# Nanobody design against a Ferrovibrio PAS domain-containing protein

The target is a PAS domain-containing protein from Ferrovibrio, possibly a single domain of it. Its site combines a helical surface with neighbouring strands. All structures and binding effects here are computed, and none is measured.

Target sequence: MQAYLEKAGVVDAFACEATMAPPGCWPDLQEPRFLHVLRHWAERRQSVDGKPGVRTPRSAIDPGAIRNCLPNVWIYQYLPDEDDFVCTLSGEGVNQAWGQSLIGKRVSSIMPAAIRDRVLLLYRSMLMMPAVQFSQRRILPNDGVTQSADRLIVPLSRDDGSPYGIFGVTIYHLGKQITFGDPRDIQGNVTFYDCNTLPQTLP

Starting nanobody (VHH), numbered sequentially along the chain: QVQLVESGGGLVQAGGSLRLSCAASGFDSRLALTAWYRQAPGKEREWVAAIVEEFKITKYADSVKGRFTISRDNAKNTVYLQMNSLKPEDTAVYYCYVNYKGEYWGQGTQVTVSA

Computed backbone of the complex, before any changes:
Amino acid sequence: MQAYLEKAGVVDAFACEATMAPPGCWPDLQEPRFLHVLRHWAERRQSVDGKPGVRTPRSAIDPGAIRNCLPNVWIYQYLPDEDDFVCTLSGEGVNQAWGQSLIGKRVSSIMPAAIRDRVLLLYRSMLMMPAVQFSQRRILPNDGVTQSADRLIVPLSRDDGSPYGIFGVTIYHLGKQITFGDPRDIQGNVTFYDCNTLPQTLP
Amino acid sequence: QVQLVESGGGLVQAGGSLRLSCAASGFDSRLALTAWYRQAPGKEREWVAAIVEEFKITKYADSVKGRFTISRDNAKNTVYLQMNSLKPEDTAVYYCYVNYKGEYWGQGTQVTVSA
């Protein structure tokens, strides 16, 4: 089963099927910045009856504790009245990848129309289930230099436990692979981790 | 305009099966988070199962895992909840929930499981 590129860039990130991880598992993360952010999020989950909850309050995210990750992090706040997300935090590496400062921008304003509904669905799903998401994507179109991105996304709550938004880390890799046999053989791995079944222990 | 039509509830003996349907109109339910919730008398509404068909994601509450299966028929734009090995504790009003550019709830369908 292969995902197909219909348009460049972000469309590939959402073209393949996703997998739900078995219950009781953390993502197996090798990149230290992913692990650092996941651990930070996990240790600050809102306590419910003496046990970790399913989301971490936005107010509990401490930039000082994740300083090494800040160029790669971003936060989108959900706007229920608009059915949209607004960027409230965006590291310079993320801004450079998008060619603009993202703070204050809506997902609907920066995403191409062709993928906007899928991106909004992905973000709402992660927030509302809620789930941790880890993805590894390679984009190898016939347009020359290939870019790939690995991404971790975790859900955030308001202080009262209601859904707030999503907190992501994106690590960009400049790929020099110009060809595969068939360009439509591009693949990505997307895994969702049900926050209701995450371990009480830290990753 | 989003509309949800639930069906398939009824009375069944313990150990039996039912299949609930949530027929959607006004949008493509592949592009939505669709879920079933239930509410027993005197209890708060609780989540049962969810599907995001576009990403092939399904999720189940521990109390129903292995007995209930959520699925979608693309041709009919309908989401199903297949409920097997029913127990008296499954007795509740079951609600279809859709998150697609807003939140929408069905009117509910009664499921009653007799001992």
């Amino acid at each position: 089963m292969q995902a197909y590129l219909e348009k460049a860039g972000v469309v590939d990130a959402f073209a393949c099927e996703a997998t739900m991880a078995p219950p009781g598992c953390w993502p197996d993360l090798q990149e230290p910045r992913f692990l650092h952010v996941l651990r930070h999020w996990a240790e600050r989950r809102q306590s419910v009856d003496g046990k970790p909850g399913v989301r971490t309050p936005r107010s509990a995210i401490d930039p000082g504790a994740i300083r090494n990750c800040l160029p790669n992090v971003w936060i989108y706040q959900y706007l229920p009245d608009e059915d949209d997300f607004v960027c409230t935090l965006s590291g310079e590496g993320v801004n450079q990848a998008w060619g603009q400062s993202l703070i204050g921008k809506r997902v609907s304003s920066i995403m191409p129309a062709a993928i906007r509904d899928r991106v909004l669905l992905l973000y709402r799903s992660m927030l509302m289930m809620p789930a941790v998401q880890f993805s590894q994507r390679r984009i190898l179109p016939n347009d020359g230099v290939t870019q790939s991105a690995d991404r971790l996304i975790v859900p955030l709550s308001r202080d009262d436990g209601s859904p707030y938004g999503i907190f992501g880390v994106t690590i960009y890799h400049l790929g020099k692979q110009i060809t595969f046999g068939d360009p439509r053989d591009i693949q990505g791995n997307v895994t969702f981790y049900d926050c209701n079944t995450l371990p009480q222990t830290l990753p | 305009q989003v509309q949800l039509v639930e069906s398939g509830g009824g009375l069944v003996q313990a150990g039996g099966s039912l299949r609930l349907s949530c027929a959607a109109s006004g949008f493509d339910s592949r592009l939505a988070l669709t879920a079933w919730y239930r509410q027993a008398p005197g209890k708060e509404r609780e989540w049962v199962a969810a599907i995001v068909e576009e990403f092939k994601i399904t999720k189940y509450a521990d109390s129903v895992k292995g007995r209930f299966t959520i699925s979608r028929d693309n041709a009919k734009n309908t989401v199903y909840l297949q409920m097997n090995s029913l127990k008296p504790e499954d007795t509740a009003v079951y609600y279809c929930y859709v998150n697609y550019k807003g939140e929408y709830w069905g009117q509910g369908t009664q499921v009653t499981v007799s001992a």

The site's helical surface runs from Asp117 to Met129 and mixes hydrophobic and charged side chains. The strands contribute Ala18, Met20, Phe192 and Asp194, and the site also includes acidic Glu82 and Asp83. Each variant is compared with the parent sequence, the best design up to that point. Substitutions are always in the binder.

## Glutamate 54 to aspartate, tyrosine 100 to aspartate

On a quick pass, glutamate 54 to aspartate with tyrosine 100 to aspartate seems to hurt predicted binding badly, leaving no reliable pose. In the parent, Glu54 of CDR2 lies against target Leu121 and forms a salt bridge with Arg118, while Tyr100 of CDR3 only grazes target Arg124. Aspartate may be too short to keep the bridge, but either substitution could be responsible.

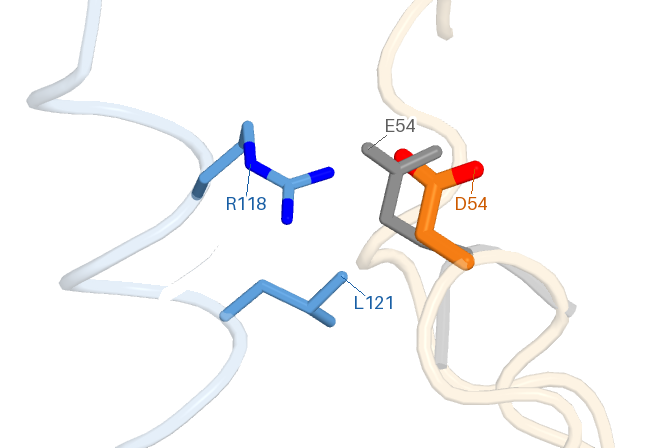
Glutamate 54 to aspartate, overlaid on the parent's pose near target Arg118 and Leu121, with the old side chain gray, the new one orange and target residues blue. Throughout, dashed lines are the polar contacts of just the one model drawn; a bond that most other predictions lack is treated as absent in the text.

## Lysine 59 to asparagine, tyrosine 100 to lysine

The variant with lysine 59 to asparagine and tyrosine 100 to lysine, set against the parent, is a stronger predicted binder and replaces it. Lys59 in CDR2 forms a salt bridge with target Asp194 and a hydrogen bond to the Met129 backbone. Asn59 instead hydrogen-bonds to Asp194 and rests against Met20. Lys100 puts a positive charge near target Arg124, which would normally be unfavorable. These contacts do not readily explain the gain.

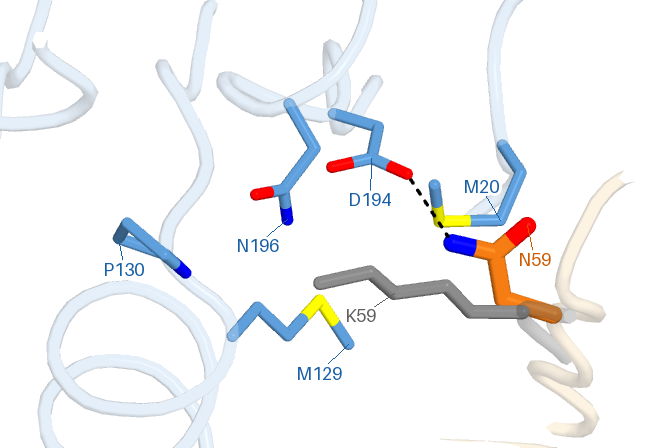
Lysine 59 to asparagine, with target Met20, Met129 and Asp194.

## Leucine 33 to methionine

Should leucine 33 to methionine be made in this parent, recognition of the target is predicted to deteriorate sharply. Leu33 in CDR1 only brushes target Leu121, Ser125 and Met128. The variant yields no dependable pose, and such light contacts do not explain the loss.

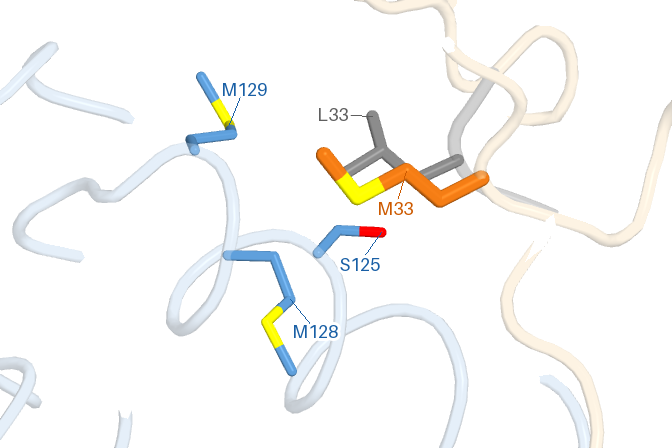
Leucine 33 to methionine, with target Ser125, Met128 and Met129.

## Isoleucine 57 to valine

The isoleucine 57 to valine form is modelled to grip the target far less tightly, with no trustworthy pose. Ile57 in CDR2 sits on the target's strands, against Ala18, Met20 and Phe192. Valine is one carbon smaller, so this hydrophobic patch may need a close fit.

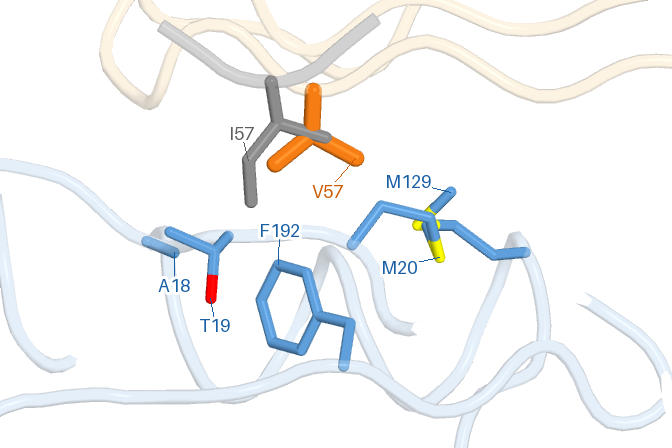
Isoleucine 57 to valine, with target Ala18, Met20 and Phe192.

## Phenylalanine 55 to valine, lysine 101 to asparagine

At first look, phenylalanine 55 to valine with lysine 101 to asparagine seems very harmful to predicted binding, and the pose becomes uncertain. Phe55 in CDR2 spans target Ala18, Arg118, Leu121 and Leu122, while Lys101 in CDR3 lies against Asp83. The variant removes both a broad hydrophobic ring and a positive charge beside an acidic residue, and either loss could matter.

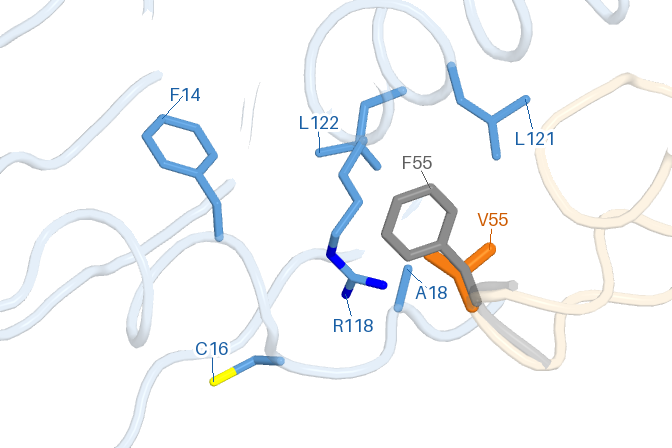
Phenylalanine 55 to valine, overlaid on the parent's pose, with target Ala18, Arg118, Leu121 and Leu122.

## Lysine 101 to arginine

The lysine 101 to arginine variant is a weaker predicted binder than the parent. Both side chains are positive and both contact target Asp83, so the contacts leave the decline unexplained. Charge alone does not appear sufficient here.

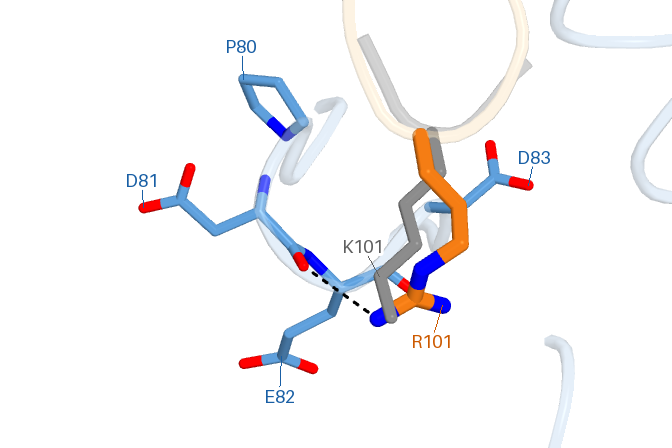
Lysine 101 to arginine, with target Pro80, Asp81, Glu82 and Asp83.

## Isoleucine 57 to tyrosine

Should isoleucine 57 to tyrosine be made, modelled recognition falls steeply and no clear pose remains. Tyrosine brings a bulky ring and a hydroxyl to the position facing target Ala18, Met20 and Phe192. Together with the valine result, this suggests that the patch suits isoleucine's particular size and shape.

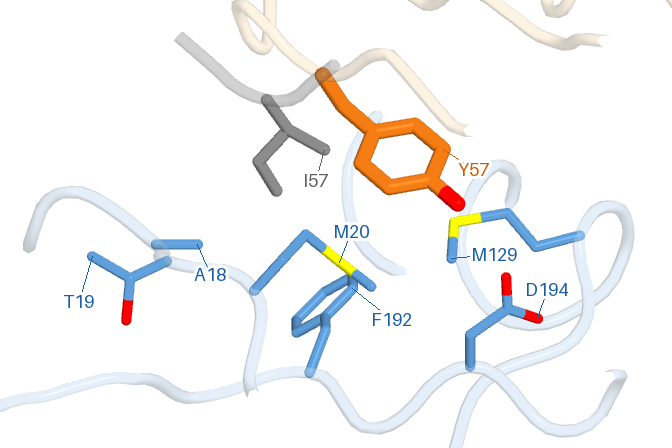
Isoleucine 57 to tyrosine, with target Ala18, Met20 and Phe192.

## Valine 52 to leucine, threonine 58 to phenylalanine

The form with valine 52 to leucine and threonine 58 to phenylalanine has a much looser predicted grip and no settled pose. In the parent's CDR2, Val52 contacts target Leu121 and Thr58 only skims Met20. Both substitutions add bulk and remove branching next to the backbone, which could reshape the loop, but their effects cannot be separated.

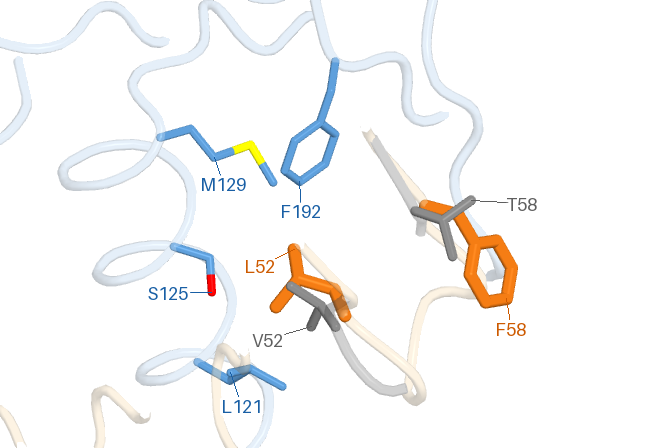
Valine 52 to leucine and threonine 58 to phenylalanine, with target Leu121, Ser125, Met129 and Phe192.

## Leucine 33 to serine, glutamate 54 to glycine

A quick pass on leucine 33 to serine with glutamate 54 to glycine shows a large drop in predicted binding, without a credible pose. Serine puts a small polar group where Leu33 lightly meets the target helix. Glycine has no side chain to pair with target Arg118 or cover Leu121. Either could contribute.

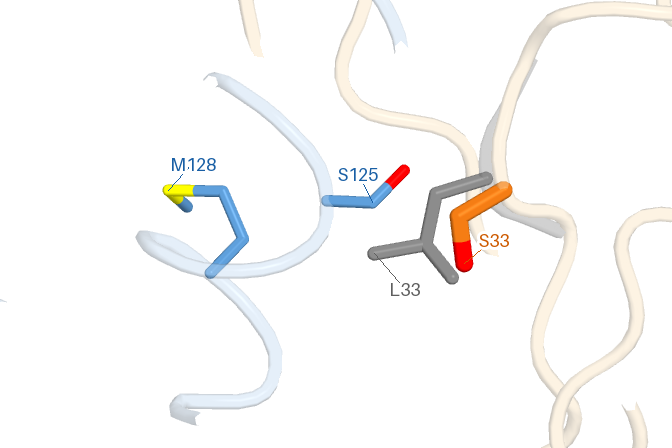
Leucine 33 to serine, overlaid on the parent's pose, with target Ser125 and Met128.

## Valine 52 to isoleucine

The valine 52 to isoleucine variant, set against the parent, is a stronger predicted binder and is carried forward. Ile52 keeps the contact with target Leu121 and also reaches Ser125, one helical turn along. Its extra carbon probably fills spare room while preserving valine's branching.

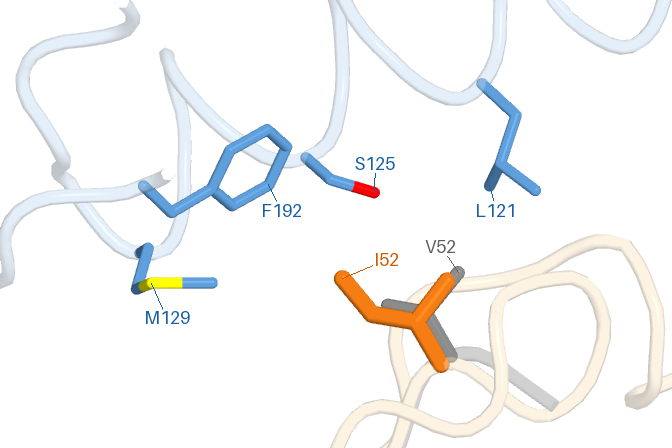
Valine 52 to isoleucine, with target Leu121 and Ser125.

## Leucine 33 to methionine, alongside Ile52

Should leucine 33 to methionine be made now, recognition is predicted to improve, and this variant becomes the parent. Leu33 here contacts target Met128, whereas the longer, more flexible Met33 also reaches Ser125 and Met129. Elsewhere, binder Asn59 loses its packing against target Met20, as does binder Asn99 against Arg124.

The same substitution fares far worse in the earlier parent, which differs only in having Val52. Ile52 and Met33 both meet target Ser125, so isoleucine may help seat the binder in a way that accommodates methionine.

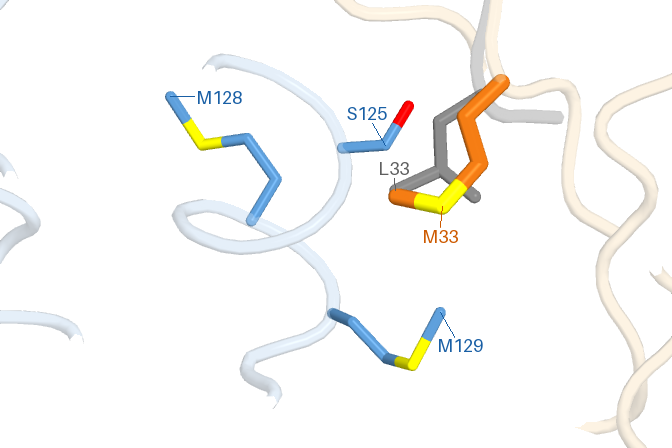
Leucine 33 to methionine, with target Ser125, Met128 and Met129.

## Leucine 31 to methionine, glutamate 103 to aspartate

The form with leucine 31 to methionine and glutamate 103 to aspartate is modelled to grip more tightly, and both substitutions are kept. In CDR1, the backbone hydrogen bond from Leu31 to target Arg124 gives way to Met31 lying along Asp117, Arg118 and Leu121. Binder Lys101 gains contact with target Glu82 and a backbone hydrogen bond to Asp83, while binder Asn99 loses its backbone bond to Arg124. Position 103 in CDR3 makes no consistent target contact in either form. Met31 is the likelier contributor, but no variant isolates it.

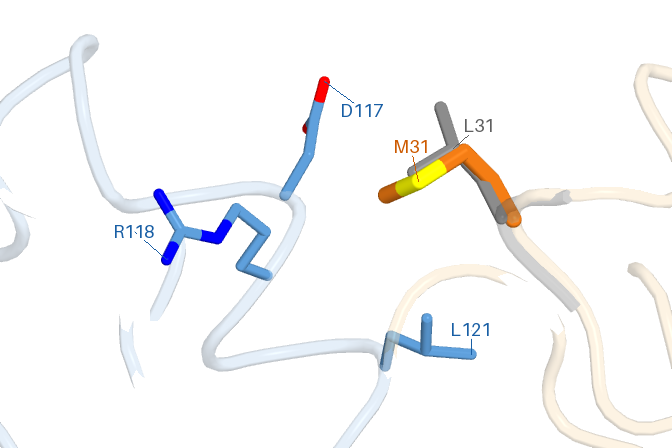
Leucine 31 to methionine, with target Asp117, Arg118 and Leu121.

## Isoleucine 52 to serine, asparagine 59 to valine

On first inspection, isoleucine 52 to serine with asparagine 59 to valine seems to damage predicted binding severely, leaving the pose unresolved. Serine lacks the hydrophobic bulk that Ile52 sets against target Leu121 and Ser125, and valine's side chain cannot hydrogen-bond to Asp194. Both are plausible causes.

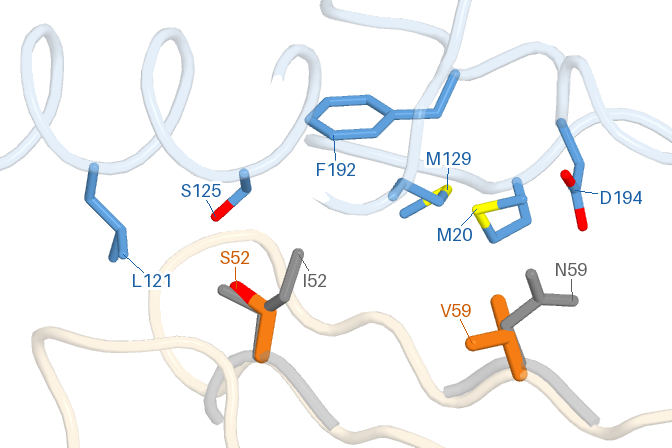
Asparagine 59 to valine and isoleucine 52 to serine, overlaid on the parent's pose, with target Leu121, Ser125 and Asp194.

## Threonine 58 to leucine

The threonine 58 to leucine variant is a far weaker predicted binder than the parent. Either residue only grazes target Met20, and the losses lie elsewhere. Binder Glu54 and Lys100 lose their salt bridges to target Arg118 and Asp83, respectively, and binder Asn99 loses its hydrogen bond to Tyr78. Thr58 may therefore support the shape of CDR2 and the way the binder sits.

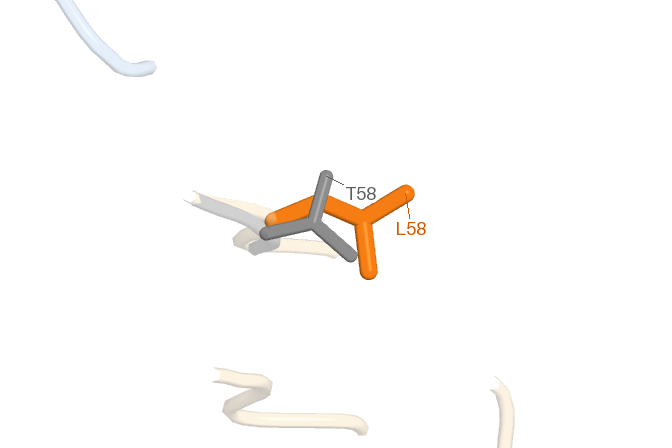
Threonine 58 to leucine, with no target residue close enough to be drawn.

## Phenylalanine 55 to methionine

Should phenylalanine 55 to methionine be made, predicted recognition deteriorates greatly. Met55 still meets target Ala18, Leu121 and Leu122, but trades Arg118 for Phe192. Binder Lys56 gains contact with target Glu17, while binder Ile52 loses Ser125, and Glu54 loses both Leu121 and its salt bridge to Arg118. The rigid ring may hold CDR2 against the helix better than a flexible chain does.

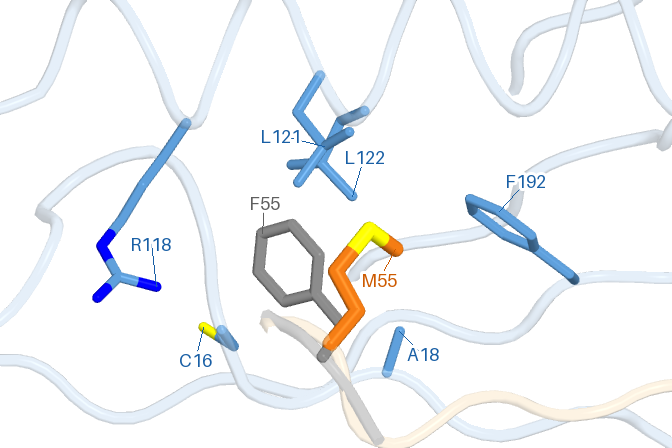
Phenylalanine 55 to methionine, with target Ala18, Arg118, Leu121, Leu122 and Phe192.

## The resulting design

The best design carries Met31, Met33, Ile52, Asn59, Lys100 and Asp103. It is predicted to bind far better than the starting nanobody, and its interface is modelled with confidence.

Final sequence: QVQLVESGGGLVQAGGSLRLSCAASGFDSRMAMTAWYRQAPGKEREWVAAIIEEFKITNYADSVKGRFTISRDNAKNTVYLQMNSLKPEDTAVYYCYVNKKGDYWGQGTQVTVSA

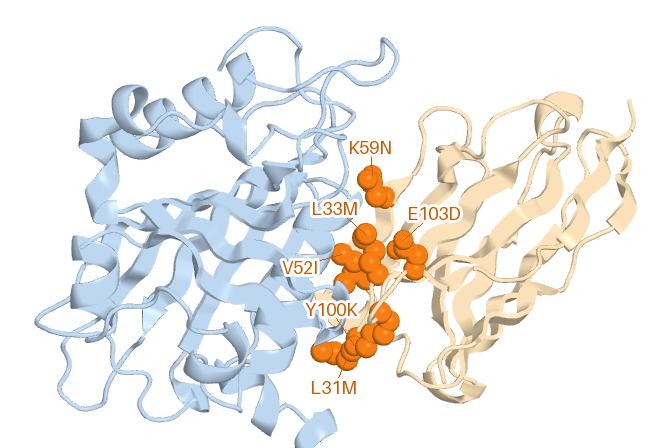
The whole final complex, with the target pale blue, the binder pale orange and side chains that differ from the start as orange spheres.

## What this target wants from a binder

The predictions favor closely fitted hydrophobic side chains over the target helix from Asp117 to Met129: binder Met31, Ile52 and Phe55, plus Met33 when Ile52 is present. On the strands, they favor binder Ile57 against target Ala18, Thr19, Met20 and Phe192.

Polar contacts complete the modelled interface. Binder Glu54 pairs with target Arg118, Asn59 with Asp194, Asn99 with Tyr78, and framework Glu44 with Lys51. Binder Lys100 and Lys101 engage the acidic patch at target Asp83, although Lys100 remains near the like charge of Arg124. Of these positions, only 101 is varied on its own.

The predictions disfavor valine or tyrosine at binder position 57, methionine at 55, leucine at 58 and arginine at 101. Shortening Glu54 or making position 52 polar also looks risky, though that evidence comes only from paired substitutions.